The target is KANL3/Tex30 alpha/beta hydrolase-like domain-containing protein from Acidimicrobiia.

Target sequence: MAVAEGMPAAGLVLLSYPLHPPKKPENLRIEHFPNINVPCLFISGDRDPFGTTEEFATHLPAIKGPVTTVWLEGEGHDPKKADAEIVAAIAGWLETL

Starting binder sequence: GEKYLIVIYFDFDTAYISVIPVSDFRKGNVKLSDFKLPKQLPFDELAEFLSGKDDNKRYPVYDKNGKLVAEIIFKDGNFEVKRYNN

Computed backbone of the complex, before any changes:
């Protein structure tokens, strides 16, 4: 028997969020940020062409919920050697909530 | 009650959405492959969902085998998760 239960989420994790297309930094994908009230964790490679650390720092404050950022050293948009690092980052972040 | 994380993994202009119990992270039972589910969502559709303009919109979430396991609703800046048990 299937049972559906409505439960609030503890938070939102965004892996490799594409802040803008790589060659169009003016085309920011931030319109919805002010609507987000849940705790957020952004995890991205520090070489990701979809958004630099500085660009995220500029725009993430528009999110109304608490925001944490984790940067994967040496990774691009598709982090291939960071599996354990990503899972550990999420687990560590959960301890702060 | 059981608490859930919503995990959105982005690949260019598409997204994979998963709903993962917080307890699974605390038990160490989570792999990155658990986030790369077969159902994809175009970024523009995700952005509209996160705008909160249609708070009756429900997104189905499927497991890696294509089985419906949850629906999520974004309303008033928060997520609500409805899990399906089988």
């Amino acid at each position: 028997m299937a049972v559906a239960e409505g439960m609030p989420a503890a938070g939102l994790v965004l892996l490799s969020y594409p802040l803008h297309p790589p060659k169009k930094p003016e085309n920011l994908r931030i319109e919805h940020f002010p609507n987000i009230n849940v705790p957020c964790l952004f995890i991205s490679g520090d070489r990701d062409p979809f958004g630099t650390t500085e660009e995220f720092a500029t725009h993430l404050p528009a999110i109304k919920g608490p925001v944490t950022t984790v940067w994967l050293e040496g990774e691009g948009h598709d982090p291939k050697k960071a599996d354990a690092e990503i899972v550990a980052a999420i687990a560590g972040w959960l301890e702060t909530l | 009650g059981e608490k859930y994380l919503i995990v959105i993994y982005f690949d260019f202009d598409t997204a994979y959405i998963s709903v993962i119990p917080v307890s699974d992270f605390r038990k160490g039972n989570v792999k990155l492959s658990d986030f790369k589910l077969p159902k994809q969502l175009p970024f523009d559709e995700l952005a509209e969902f996160l705008s909160g303009k249609d708070d009756n919109k429900r997104y189905p979430v499927y497991d890696k085998n294509g089985k419906l396991v949850a629906e999520i609703i974004f309303k008033d800046g928060n997520f609500e998760v409805k899990r399906y048990n089988n």

All structures and verdicts on binding here were computed from predicted interfaces; nothing was tested in the laboratory.

## Pro42 to Ser

The first parent was the starting design itself. The mutation was Pro42 to Ser, in the binder loop just ahead of helix 2. Pro42 had no lasting contact with the target. Once Ser42 was in the sequence, affinity was predicted to be higher, so it was carried forward into the parent. Ser42 did not touch the target either. The gains were nearby: binder Phe43 now also packed against target His32, and the backbone of Leu50 hydrogen-bonded to target Asn35. Serine often suits the start of a helix, so the benefit may have come through the binder's own shape.

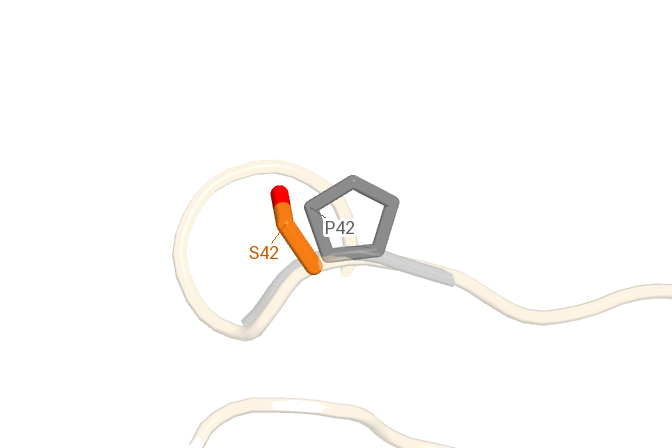
Close-up of Pro42 to Ser, with the old side chain in gray and the new one in orange; target residues are blue in these views, but none is close enough to be drawn here. Here and below, any dashes link polar atoms that lie close in one sampled model; the description keeps to bonds found in a majority of the models.

## Ile6 to Val

The next mutation was Ile6 to Val, in the middle of binder strand 1. Ile6 packed against target Ala9 and Leu12, while its backbone paired with Gly11 and Val13. The likely effect of the mutation was that binding got neither stronger nor weaker, by prediction, and the parent kept Ile6. Val6 held both backbone pairings and the Leu12 contact, losing only Ala9. Valine is slightly smaller but just as greasy, which probably explains the small difference.

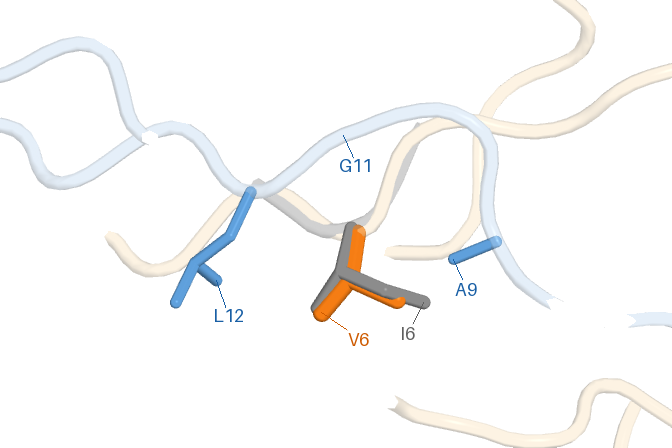
Close-up of Ile6 to Val, with target residues Ala9, Gly11 and Leu12.

## Phe43 to Val

This mutant carried Phe43 to Val, on binder helix 2. Phe43 lay against target Tyr17, Pro18, Arg29 and His32. Under the mutation, the predicted affinity of the binder did not move, and Phe43 stayed in the parent. Val43 reached only Pro18, though binder Ala47 picked up a contact with His32. The aromatic ring was apparently not essential here, despite the contacts it made.

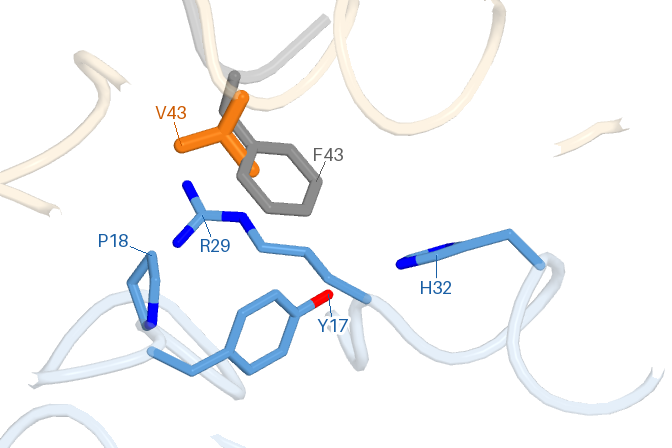
Close-up of Phe43 to Val, with target residues Tyr17, Pro18, Arg29 and His32.

## Arg58 to Tyr

Arg58 to Tyr changed a binder loop residue at the fringe of the interface, where Arg58 only grazed target Val3. Effect on target engagement, as predicted: comparable to the parent, which was left unchanged. Tyr58 made no lasting contact. With so little touching the target before or after, a neutral result is unsurprising.

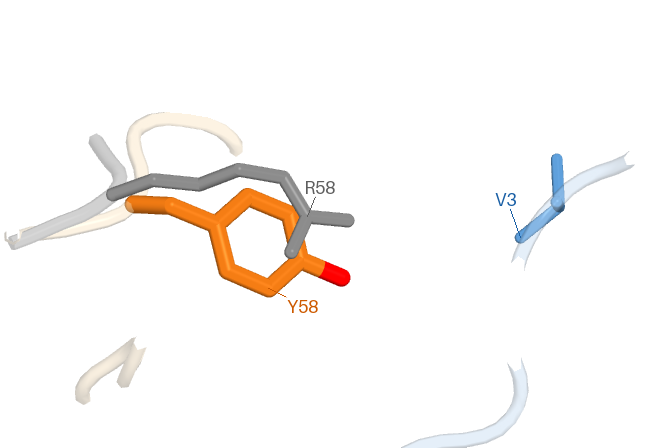
Close-up of Arg58 to Tyr, with target residue Val3.

## Ile6 to Arg

This mutation returned to binder strand 1 with Ile6 to Arg. In the parent, Ile6 still packed on target Ala9 and Leu12 and paired through its backbone with Gly11 and Val13. The mutation was predicted to weaken binding severely, and it was dropped. Arg6 kept only the backbone pairing with Val13. Farther off, binder Phe35 lost Leu15 and Phe74 lost Asn35 and Ile36, while Phe25 and Leu32 gained Val87. A long, charged side chain is probably a poor fit for this greasy surface.

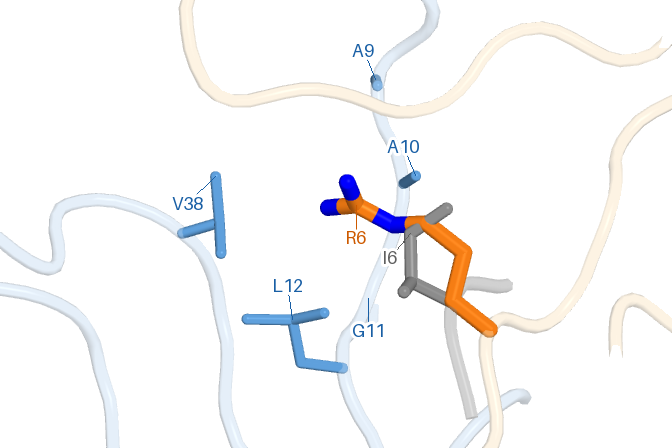
Close-up of Ile6 to Arg, with target residues Ala9, Ala10, Gly11, Leu12 and Val38.

## Phe43 to Leu

Phe43 to Leu tried another nonpolar side chain on binder helix 2, in place of the ring that met target Tyr17, Pro18, Arg29 and His32. Once Leu43 was in the sequence, affinity was predicted to be unchanged, and the parent stayed as it was. Leu43 kept Pro18 and Arg29. Nearby, a backbone hydrogen bond to target His77 passed from binder Phe12 to Asp11, and Asp13 lost its salt bridge with Arg29. As with valine, a smaller greasy side chain seemed to be enough.

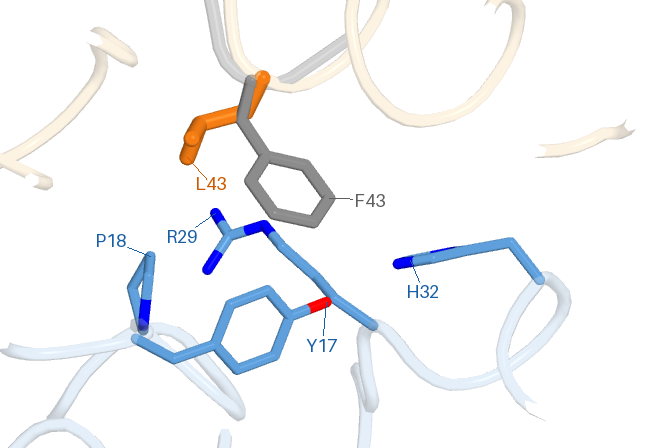
Close-up of Phe43 to Leu, with target residues Tyr17, Pro18, Arg29 and His32.

## Phe79 to Leu

Phe79 to Leu fell on binder strand 5. Phe79 packed on target Leu12 and Val38, and its backbone paired with Ala9. The likely effect of the mutation was that binding got weaker, by prediction, so the parent kept Phe79. Leu79 retained all of those contacts, and binder Glu80 gained Met7. However, Phe74 lost Ile36, and the backbone of Gly77 traded its pairing with Val38 for a hydrogen bond to Asn37. Leucine's smaller, non-aromatic side chain may fill this spot less well.

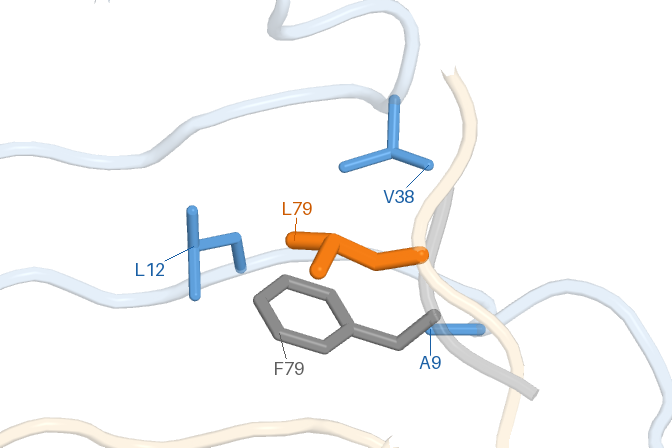
Close-up of Phe79 to Leu, with target residues Ala9, Leu12 and Val38.

## Phe12 to Ile

This mutant had Phe12 to Ile, in the binder loop following strand 1. Phe12 packed on target Phe50 and His77, and its backbone hydrogen-bonded to His77. Under the mutation, predicted affinity moved sharply downward, and the parent kept Phe12. Ile12 made only glancing contact with the same two residues and lost the hydrogen bond, which Asp11 took up. Binder Asp13 lost its salt bridge with Arg29, and Phe43 lost Tyr17 and His32. The likeliest cause is the missing aromatic ring, which had faced two aromatic target side chains.

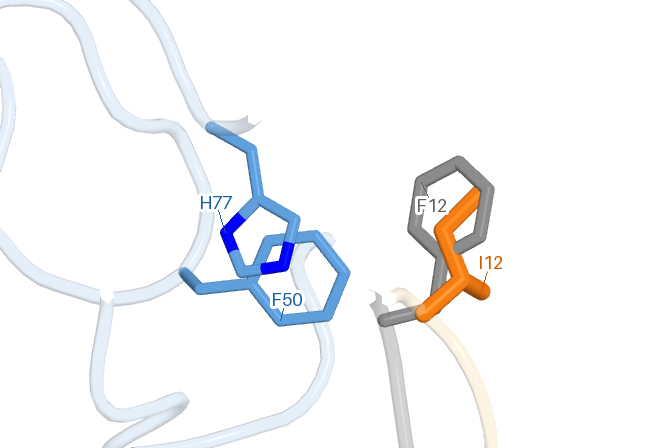
Close-up of Phe12 to Ile, with target residues Phe50 and His77.

## Leu32 to Tyr

Leu32 to Tyr altered a binder loop residue that packed on target Asp83 and Ile86. Effect on target engagement, as predicted: comparable to the parent, which kept Leu32. Tyr32 packed on the same two residues. Its ring could plausibly cover Ile86 much as leucine did.

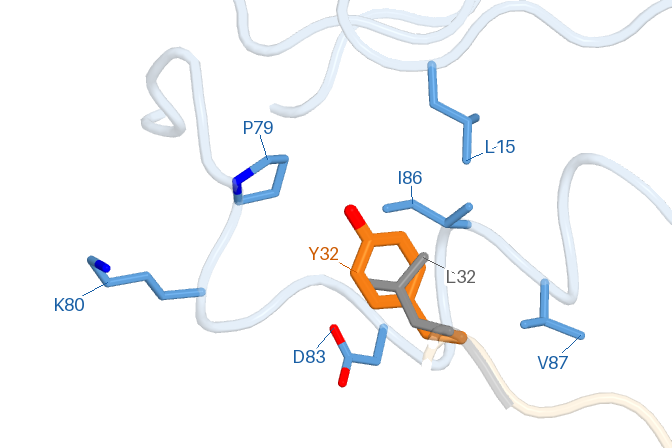
Close-up of Leu32 to Tyr, with target residues Leu15, Pro79, Lys80, Asp83, Ile86 and Val87.

## Phe10 to Tyr

Phe10 to Tyr added a hydroxyl near the end of binder strand 1. Phe10 packed on target Leu14, Ser16, Tyr17 and Pro18 and paired through its backbone with Leu15. The mutation was predicted to weaken binding, and the parent kept Phe10. Tyr10 preserved every one of those contacts and added a backbone hydrogen bond to His77. Around it, binder Phe12 lost its hydrogen bond to His77 while Asp11 gained one, Asp13 lost Arg29, and Phe43 lost Tyr17. The extra polar group may sit poorly in this largely greasy pocket.

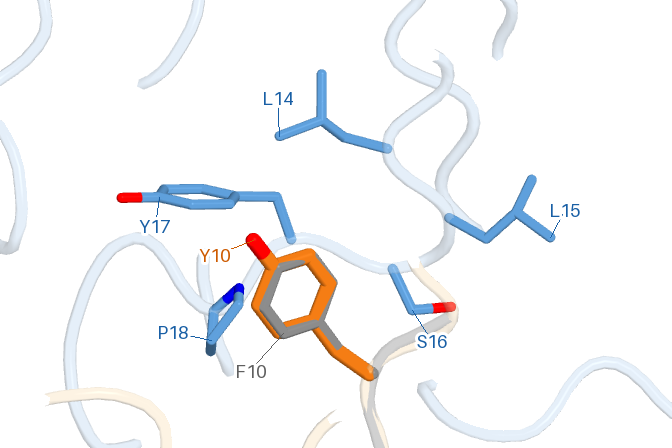
Close-up of Phe10 to Tyr, with target residues Leu14, Leu15, Ser16, Tyr17 and Pro18.

## Val22 to Leu

Val22 to Leu enlarged a side chain on binder helix 1 that packed on target Leu94. Once Leu22 was in the sequence, affinity was predicted to be unchanged, and Val22 remained in the parent. Leu22 kept Leu94 and also reached Ala10. Both side chains are greasy, and the added contact brought no visible benefit.

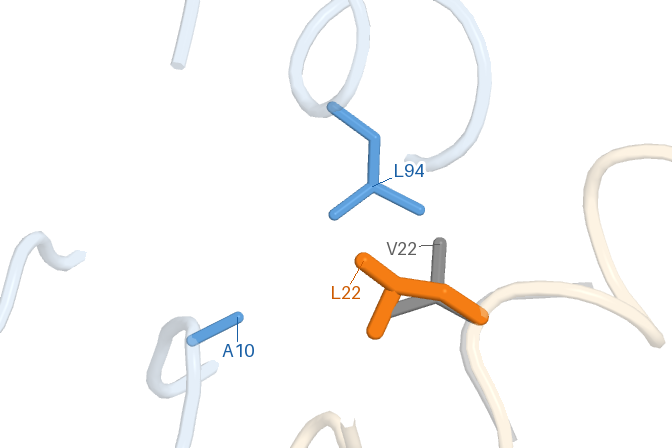
Close-up of Val22 to Leu, with target residues Ala10 and Leu94.

## Leu32 to Met

Leu32 to Met came back to the binder loop that rests on target Asp83 and Ile86. The likely effect of the mutation was that binding got neither stronger nor weaker, by prediction, and the parent kept Leu32. Met32 packed on the same pair. The two side chains are alike in size and greasiness, which fits the result.

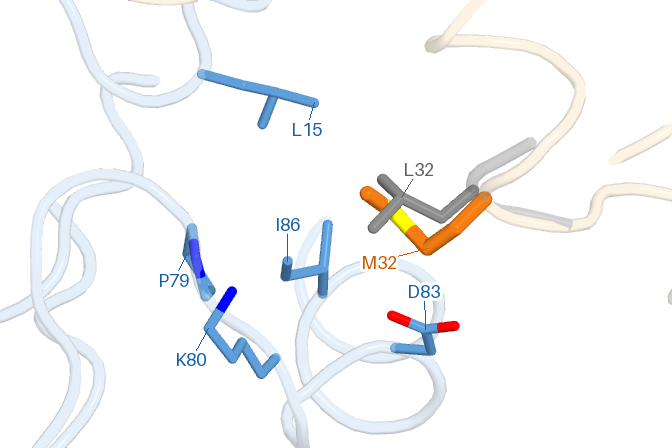
Close-up of Leu32 to Met, with target residues Leu15, Pro79, Lys80, Asp83 and Ile86.

## Glu80 to Gln

Glu80 to Gln removed a negative charge from binder strand 5, where Glu80 made only slight contact with target Met7 and Pro8. Under the mutation, the predicted affinity of the binder did not move, and Glu80 stayed. Gln80 packed more firmly on Pro8. Neither nearby target residue is charged, so losing the charge probably cost little.

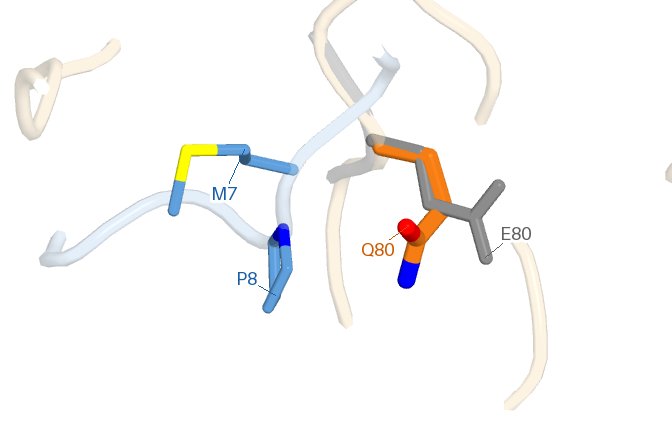
Close-up of Glu80 to Gln, with target residues Met7 and Pro8.

## Asp11 to Glu

Asp11 to Glu lengthened an acidic side chain at the end of binder strand 1, where Asp11 just brushed target His77. Effect on target engagement, as predicted: improved relative to the parent. Glu11 therefore joined Ser42 in the parent. It brushed His77 just as lightly, and no other contact changed, so the contacts do not explain the gain.

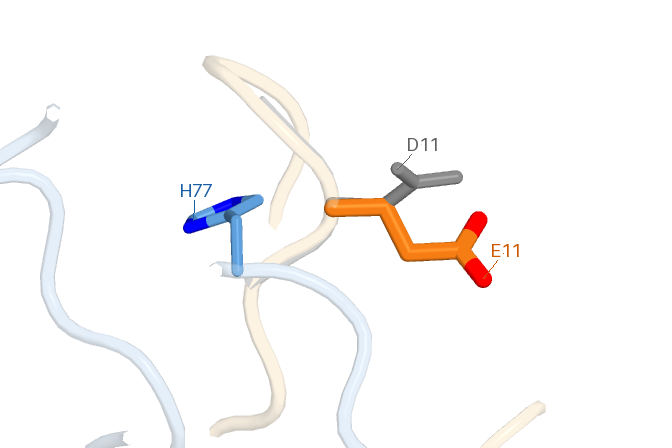
Close-up of Asp11 to Glu, with target residue His77.

## Phe79 to Leu, in the updated parent

The same strand 5 mutation, Phe79 to Leu, was now tried alongside Glu11. In this parent, Phe79 packed on target Leu12 and paired with Ala9 through its backbone. The mutation was again predicted to weaken binding, and Phe79 stayed. Leu79 kept the pairing but packed on Val38 instead of Leu12. Binder Leu5 exchanged Ala10 for Val13, and Glu11 came close to Asp78, which has the same charge. As before, Phe74 lost Ile36 and Gly77 lost its pairing with Val38, bonding to Asn37 instead. The smaller side chain remains the simplest explanation.

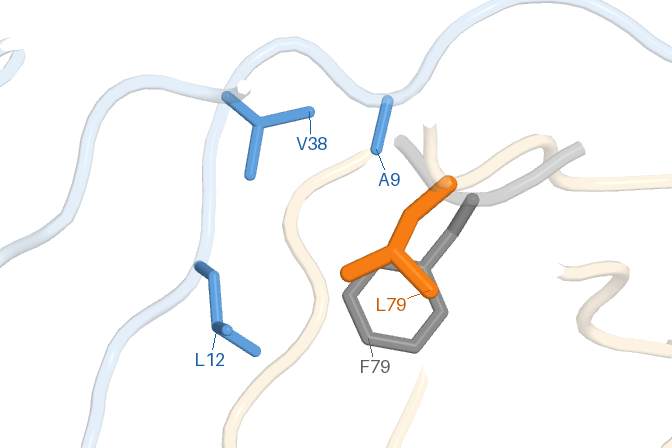
Close-up of Phe79 to Leu in the updated parent, with target residues Ala9, Leu12 and Val38.

## Leu32 to Tyr, in the updated parent

Leu32 to Tyr was also repeated. Leu32 still packed on target Asp83 and Ile86, but in this parent its backbone hydrogen-bonded to Asp83 as well. Once Tyr32 was in the sequence, affinity was predicted to be lower, and the parent kept Leu32. Tyr32 held the packing but not the hydrogen bond. That loss may account for the different verdict this time, since the earlier parent had no such bond to lose.

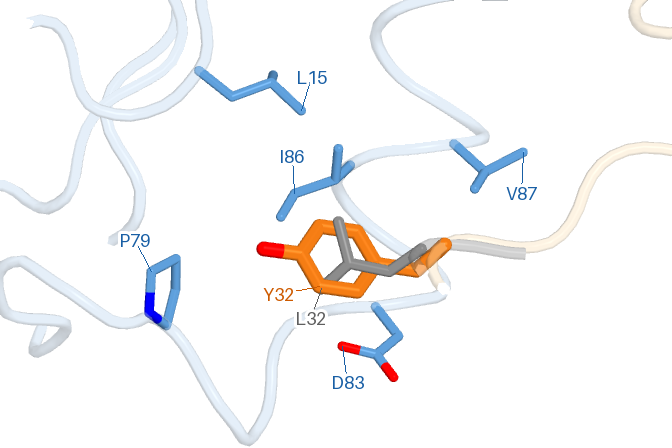
Close-up of Leu32 to Tyr in the updated parent, with target residues Leu15, Pro79, Asp83, Ile86 and Val87.

## Ile6 to Val, in the updated parent

Ile6 to Val was repeated too, at the strand 1 position that packed on target Ala9 and Leu12 and paired with Gly11 and Val13. The likely effect of the mutation was again that binding got neither stronger nor weaker, by prediction, and Ile6 stayed. Val6 once more gave up only Ala9. One greasy side chain appears to stand in for the other.

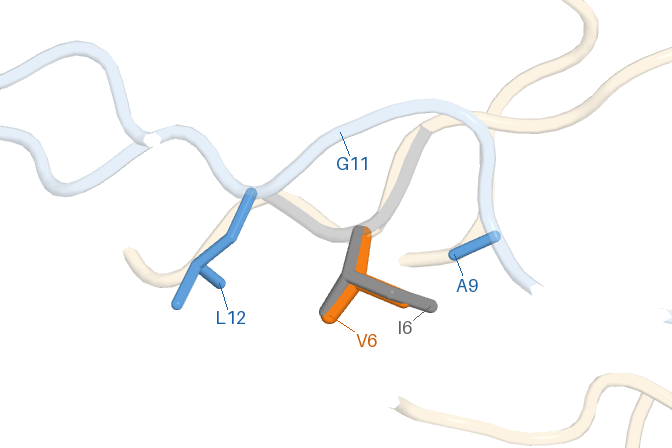
Close-up of Ile6 to Val in the updated parent, with target residues Ala9, Gly11 and Leu12.

## Phe25 to Leu

Phe25 to Leu replaced a ring on binder helix 1 that packed on target Ile90 and Leu94. Under the mutation, the predicted affinity of the binder did not move, and the parent kept Phe25. Leu25 held both contacts. Elsewhere, binder Asn78 lost its hydrogen bond to the backbone of Ala9 and its packing on Val38, while Phe79 gained Val38. Leucine is greasy enough to suit these aliphatic neighbors, which may be why the ring was not missed.

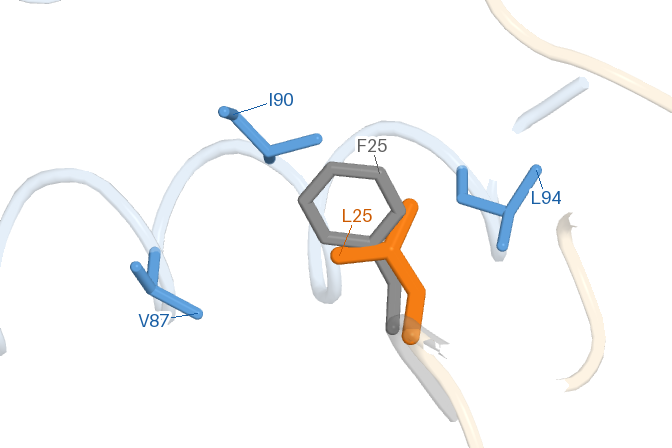
Close-up of Phe25 to Leu, with target residues Val87, Ile90 and Leu94.

## Phe12 to Tyr

Phe12 to Tyr kept a ring in the binder loop after strand 1, where Phe12 packed on target Phe50 and His77 and hydrogen-bonded to His77 through its backbone. Effect on target engagement, as predicted: comparable to the parent, which kept Phe12. Tyr12 retained all three interactions. Keeping the aromatic ring was probably what mattered.

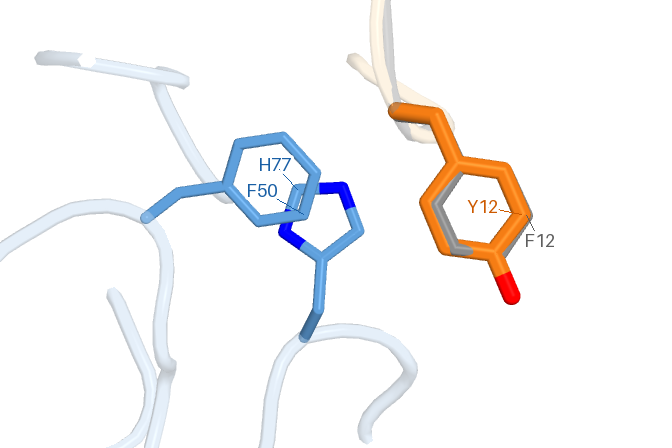
Close-up of Phe12 to Tyr, with target residues Phe50 and His77.

## The final design

The best design was the parent carrying Pro42 to Ser and Asp11 to Glu, and it was predicted to bind better than the starting design.

Final binder sequence: GEKYLIVIYFEFDTAYISVIPVSDFRKGNVKLSDFKLPKQLSFDELAEFLSGKDDNKRYPVYDKNGKLVAEIIFKDGNFEVKRYNN

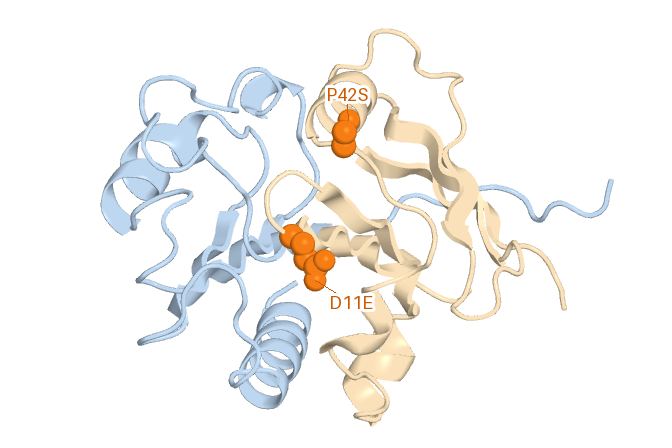
The whole final complex, with the target in pale blue, the binder in pale orange, and the side chains that differ from the start shown as orange spheres.

## What this target wants from a binder

The predictions favor an edge strand laid along target residues Ala10 to Leu15, as binder strand 1 does through its backbone pairings. Position 6 in that strand wants a greasy, branched side chain: isoleucine and valine did equally well, while arginine was heavily penalized. Position 10 favors phenylalanine over tyrosine, even though the contacts barely separate them.

Position 12 wants an aromatic ring against target Phe50 and His77. Phenylalanine and tyrosine were equivalent there, and isoleucine did far worse. Position 79, beside Ala9, Leu12 and Val38, favors phenylalanine over leucine, a preference that held in both parents.

Other positions are more forgiving, provided they stay nonpolar. Leucine matched valine at position 22 and phenylalanine at position 25, both facing Leu94. Position 43, near Pro18 and Arg29, accepted phenylalanine, valine or leucine. At position 32, against Asp83 and Ile86, leucine is the safer choice. Methionine equaled it in the one parent where it was tried, while tyrosine was neutral in one parent and worse in the other. Changes at positions 58 and 80, on the fringe, made no difference.

Serine at 42 and glutamate at 11 are worth keeping, though neither gain is explained by direct contact. The salt bridge from binder Asp13 to target Arg29 was never tested by mutating Asp13. It was missing from two weaker mutants but also from a neutral one, so its value remains open. Above all, the predictions advise against placing a charge at position 6 or giving up the rings at positions 12 and 79.